The binder covered a mostly helical face of a haloacid dehalogenase-like hydrolase from Bacillota. Aromatic and aliphatic side chains formed a broad nonpolar patch there, bordered by lysines and by loops carrying both kinds of charge. All structures were modeled, and every effect on binding described here is a prediction rather than a measurement.

Target sequence: MNVYDFDKTIYDGDSSVDFYKYCLKNQLGLMKHWPKQTKAMFDYKRGKITKTEMKTIFYEYMADIDNLNKVITDFWNENRKKLKPWYLEQRRDDDVIVSASPEFFLKPICDELNIHLIGSVVDPRNGKNLRPNCYGAEKVKRFEEKFDLKDMEEFYSDSYSDDPLAQYATKSFLVKGNELLDW

Starting minibinder, 73 residues: MSREDEELWAALRELALRYIRITARRPSTDEEIRLRRRTAEAVARGDNAELHRAKTRYLRVYGRDQRRLRARQ

The binder's first helix lay along this face, and its third helix added contacts beside target Trp34 and Phe42. Each step made one or two replacements in the reference, the best design so far, which was initially the starting sequence.

## Step 1: binder position 7

The E7V variant was predicted to be a much weaker binder than the reference. Glu7, in the first helix, had formed a salt bridge with target Lys8 while lying near the like-charged Asp14. The variant could not be placed reliably, but a small nonpolar side chain probably suited these charged surroundings poorly.

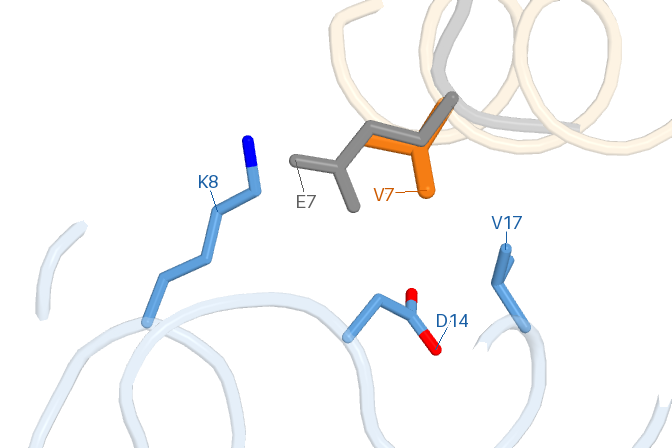
E7V near target Lys8, Asp14 and Val17, with the old side chain gray, the new one orange and target residues blue. Throughout, dashed lines are the polar contacts of just the one model drawn; some don't hold up in repeat predictions, and the text doesn't count them.

## Step 2: binder positions 15 and 19

The modeled complex suggested that L15E+Y19I left binding about unchanged, and the reference stayed. In the first helix, Leu15 had touched target Tyr20, Leu24 and Met31, whereas glutamate kept only Leu24. Isoleucine at 19 retained target Met31 and exchanged Trp34 for Leu28. Gains elsewhere, including a hydrogen bond from binder Arg18 to the backbone of target Leu24, may have offset the losses.

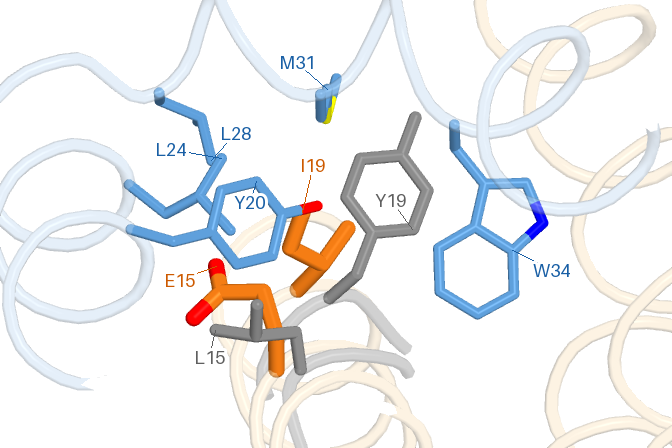
L15E+Y19I among target Tyr20, Leu24, Leu28, Met31 and Trp34.

## Step 3: binder positions 12 and 19

L12S+Y19L sharply weakened predicted binding and left no dependable complex. Binder Leu12 had rested against target Tyr20 and Phe58, and Tyr19 against Met31 and Trp34. Since position 19 had accepted an aliphatic residue in step 2, the likelier cause was the small, polar serine facing aromatic rings, although it was not tested alone.

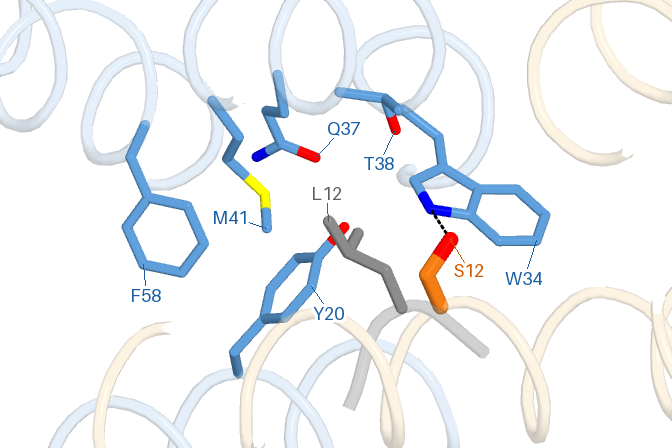
L12S with target Tyr20, Trp34, Met41 and Phe58.

## Step 4: binder positions 3 and 7

The expected effect of R3L+E7F on affinity was strongly detrimental. Near the start of the first helix, Arg3 had paired with target Asp158, and Glu7 with Lys8. Neither leucine nor phenylalanine can form a salt bridge. The variant's position remained uncertain, but the result again suggested that nonpolar residues were ill matched to the charged loops.

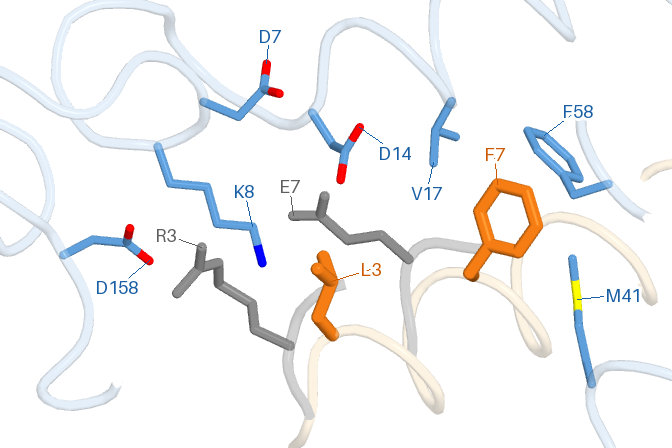
R3L+E7F near target Lys8, Asp14 and Asp158.

## Step 5: binder position 9

Following W9V, the target was predicted to be bound far worse than by the reference. The indole of Trp9, in the first helix, had spanned target Thr38, Met41 and Phe42. No reliable arrangement emerged with valine, which was presumably too short to cover that surface and is also less comfortable in a helix.

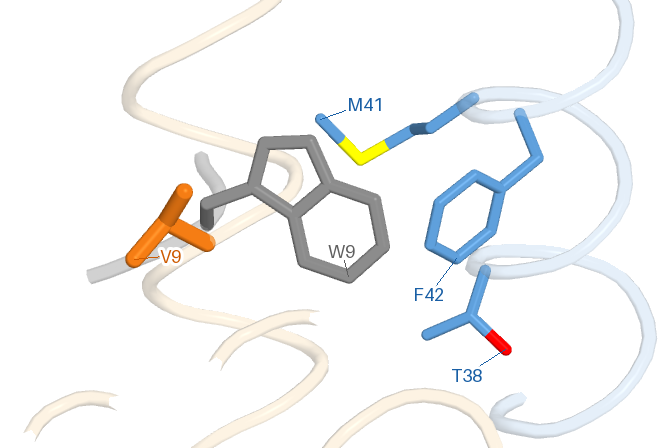
W9V laid onto the earlier design's pose, beside target Thr38, Met41 and Phe42.

## Step 6: binder positions 8 and 12

The L8M+L12F variant was predicted to be a much stronger binder and became the reference. These positions lay one turn apart in the first helix. Methionine at 8 kept target Met41 and Phe58, trading Val17 for Lys55. Phenylalanine at 12 kept target Phe58, gave up Tyr20, and reached Trp34, Gln37, Thr38 and Met41. A flexible chain beside a broad ring probably filled the nonpolar center better than two leucines, though their separate contributions were unknown.

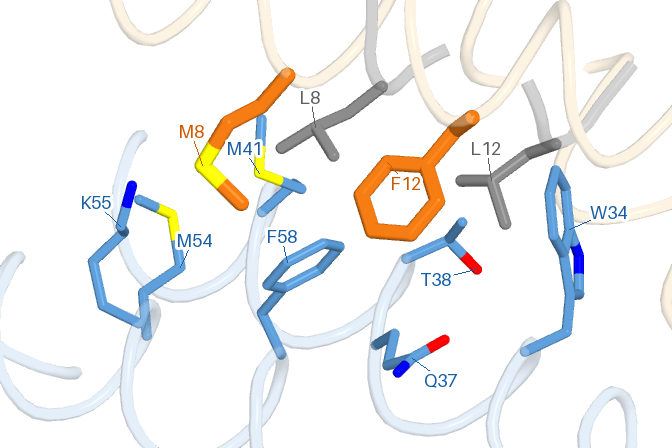
L8M+L12F against target Trp34, Gln37, Thr38, Met41, Lys55 and Phe58.

## Step 7: binder positions 18 and 48

Modeling suggested that R18M+N48V greatly loosened binding relative to the new reference. Arg18, in the first helix, had leaned on target Lys21, while Asn48, in the third, only grazed Phe42. Both replacements exchanged polar groups for nonpolar ones, but without a trustworthy complex neither could be singled out.

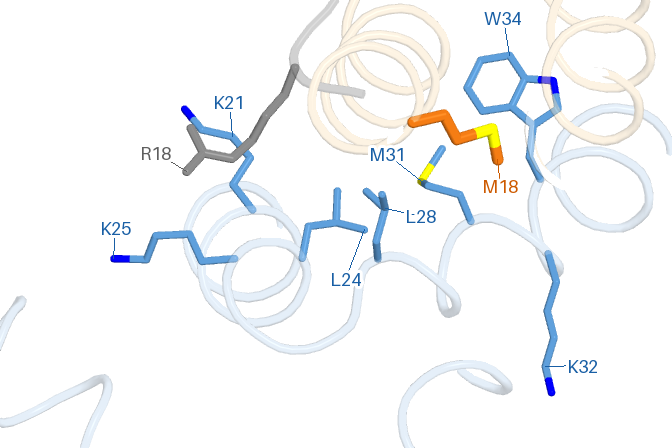
R18M laid onto the earlier design's pose, near target Lys21, Leu24 and Lys25.

## Step 8: binder position 52

H52L markedly weakened predicted binding, and the variant found no well-defined placement. From the third helix, His52 had contacted target Pro35, Thr38, Lys39 and Phe42 and made a hydrogen bond to Thr38. Leucine offers neither a flat ring nor a hydrogen-bonding side chain, so nonpolar bulk alone was apparently a poor substitute.

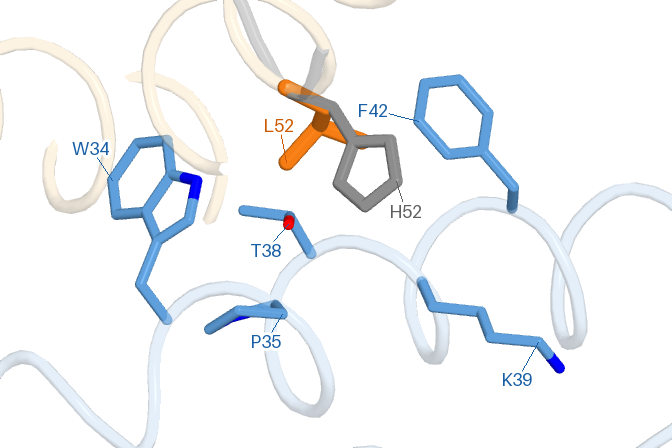
H52L laid onto the earlier design's pose, facing target Pro35, Thr38, Lys39 and Phe42.

## Step 9: binder position 18

The computed effect of R18F on affinity was strongly beneficial, and this variant became the reference, retaining L8M+L12F. Where arginine had touched only target Lys21, phenylalanine lay against Lys21, Leu24 and Lys25. Lysine has a long hydrocarbon stem, and the ring probably exploited those stems while removing a positive charge from between them. Methionine had also removed the charge in step 7, but its companion replacement obscured the comparison.

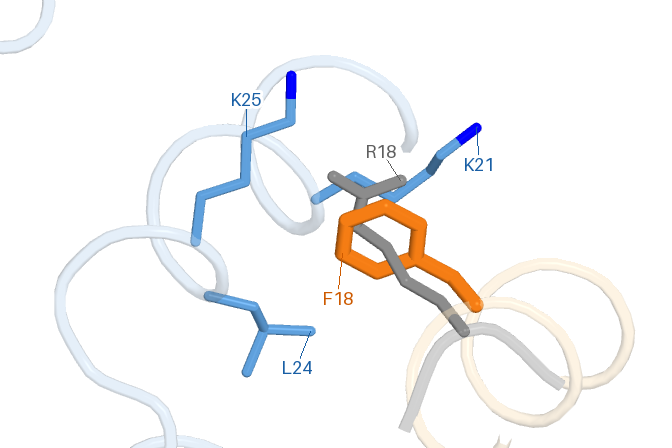
R18F beside target Lys21, Leu24 and Lys25.

## Step 10: binder position 48

With N48S, the target was expected to be bound much less well than by the reference. Serine, like asparagine, only brushed target Phe42, so local contacts did not explain the result. Elsewhere, binder Met8 lost target Phe58, Trp9 lost Thr38 and Ala49 lost Phe42. Asn48 may have helped position the helices, which could also account for step 7.

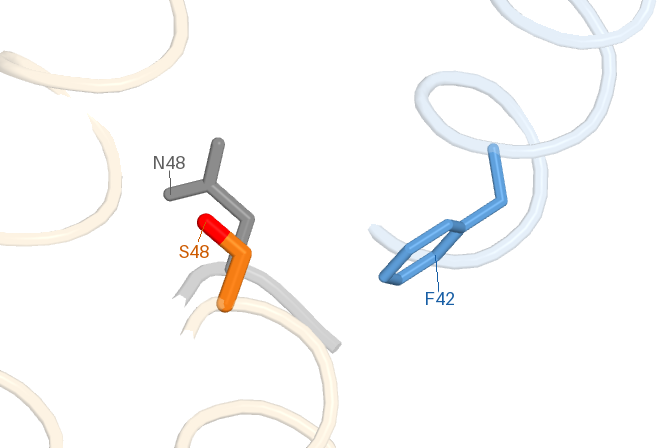
N48S near target Phe42.

## Step 11: binder positions 15 and 59

The L15F+L59Y variant was a far weaker binder than the reference in the prediction. Phenylalanine at 15 added target Val17, Lys21, Leu24 and Trp34 to leucine's contact with Tyr20. In the third helix, tyrosine at 59 kept target Met31 but left Trp34 and Pro35 for Lys32, hydrogen bonding to its backbone. Crowding at 15 or the shift at 59 might have outweighed the added contacts.

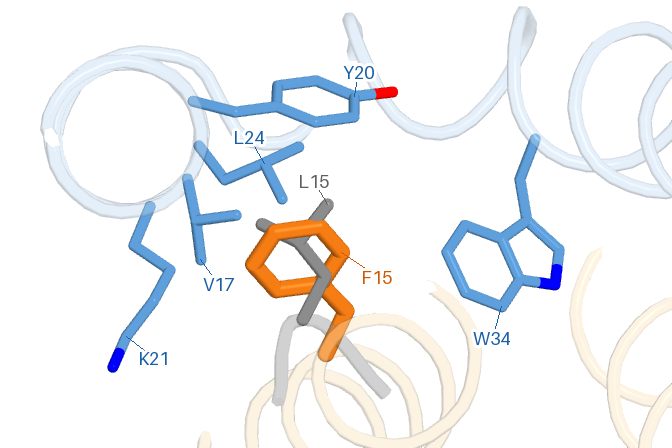
L15F among target Val17, Tyr20, Lys21, Leu24 and Trp34.

## Step 12: binder positions 16 and 62

The modeled complex indicated that A16T+Y62S loosened binding considerably. Ala16, in the first helix, had sat against target Trp34, which threonine hardly reached. Tyr62, in the third, had skimmed target Leu28, and serine made no lasting contact. Binder Met8, Trp9 and Phe12 each lost a partner, and the first two gained new ones, suggesting that one or both replacements had shifted the first helix.

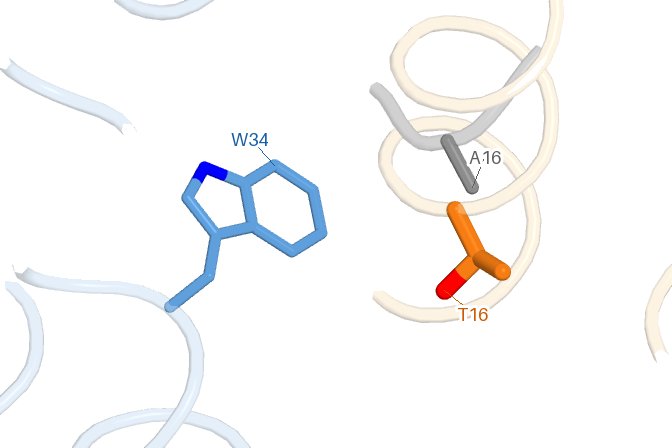
A16T next to target Trp34.

## Step 13: binder positions 4 and 59

E4S+L59F had no appreciable effect on predicted binding and was not kept. Glu4, early in the first helix, had formed salt bridges with target Lys51 and Lys55, hydrogen bonded to Asn133 and touched Tyr135. Serine made only a hydrogen bond to Lys51. Phenylalanine at 59 kept target Met31, trading Trp34 and Pro35 for Gly29 and Lys32. Binder Glu7 also lost its bridge to target Lys8, so these ion pairs were either dispensable or compensated.

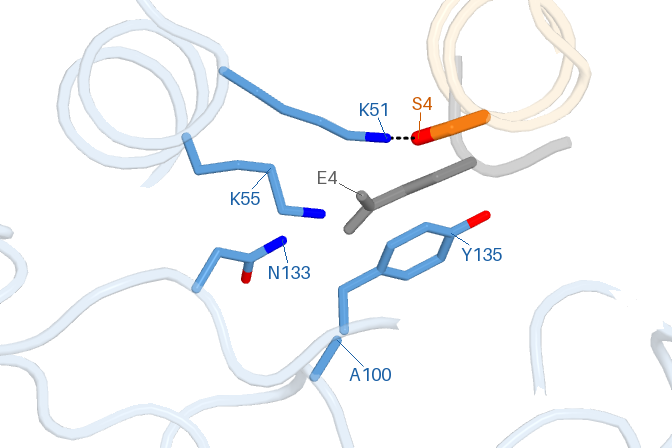
E4S near target Lys51, Lys55, Asn133 and Tyr135.

## Step 14: binder positions 16 and 59

The effect of A16D+L59F on affinity was computed to be severely detrimental. Aspartate at 16 replaced alanine's nonpolar contact with a hydrogen bond to target Trp34, while phenylalanine at 59 kept Met31 and Trp34 but lost Pro35. Binder Met8 and Trp9 changed partners as in step 12. Because L59F had been tolerated alongside E4S, suspicion fell on the larger, polar side chain at 16.

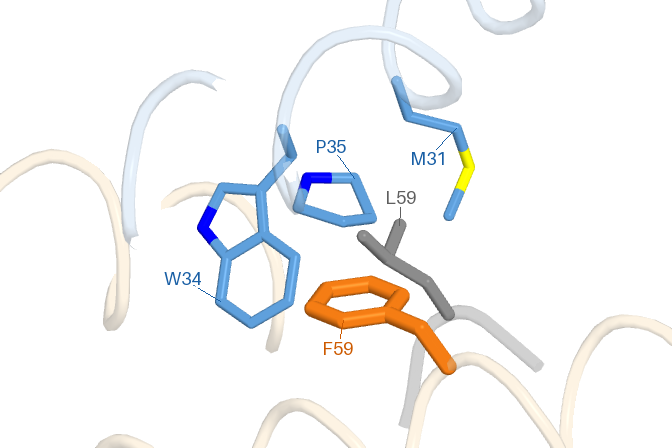
L59F with target Met31, Trp34 and Pro35.

## Step 15: binder positions 23 and 59

After T23D+L59Q, the target was predicted to be held far less well than by the reference. Thr23, late in the first helix, had touched target Leu28, and Leu59 had covered Met31, Trp34 and Pro35. The model settled on no credible complex. Both replacements brought more polar groups to nonpolar partners, so either could have been costly.

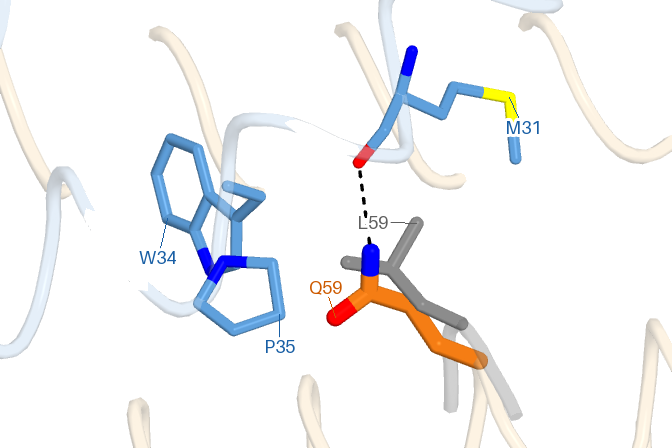
L59Q laid onto the earlier design's pose, near target Met31, Trp34 and Pro35.

## Step 16: binder positions 15 and 51

The L15F+L51F variant was expected to bind much more weakly than the reference, and its placement was unresolved. Binder Leu15 had met target Tyr20, and Leu51, in the third helix, had met Trp34. The rings may have been too bulky. Both variants carrying L15F fared badly, though neither isolated it.

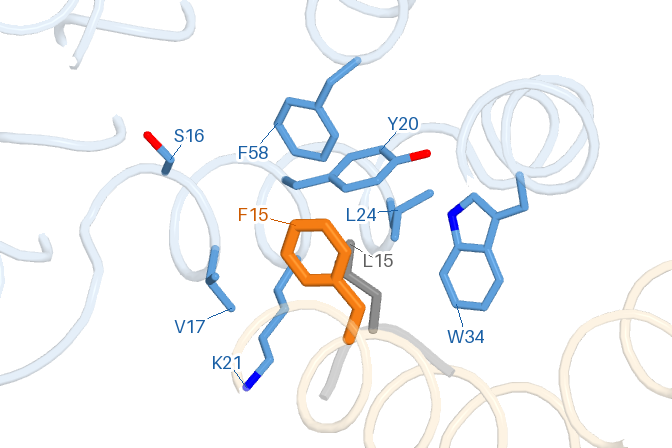
L15F near target Val17, Tyr20, Leu24 and Trp34.

## The resulting design

The best design overall came from step 9 and carried L8M+L12F+R18F. It was predicted to bind far better than the starting minibinder, with a confidently modeled interface.

Final sequence: MSREDEEMWAAFRELALFYIRITARRPSTDEEIRLRRRTAEAVARGDNAELHRAKTRYLRVYGRDQRRLRARQ

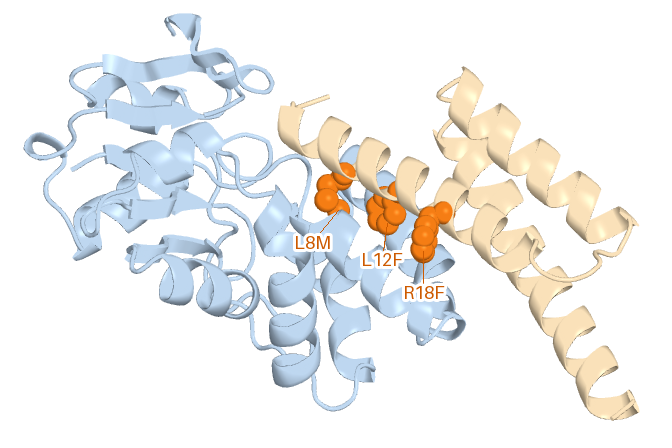
The whole final complex, with the target pale blue, the binder pale orange and side chains that differ from the start as orange spheres.

The predictions favored large nonpolar side chains on the binder's first helix: Met8, Trp9 and Phe12 over the patch formed by target Trp34, Thr38, Met41, Phe42 and Phe58, and Phe18 against target Lys21, Leu24 and Lys25. In the third helix they favored His52, with its ring and its hydrogen bond to target Thr38, and Asn48, despite its slight contact. Facing the charged loops, binder Arg3 and Glu7 were preferred to nonpolar residues.

Binder positions 4, 15, 19 and 59 accepted some paired replacements without predicted gain. The clearest things to avoid were valine at 7 or 9, serine at 48 and leucine at 52. Paired replacements also argued, less directly, against serine at 12, phenylalanine at 15, larger polar residues at 16, and added polarity at 23 or 59.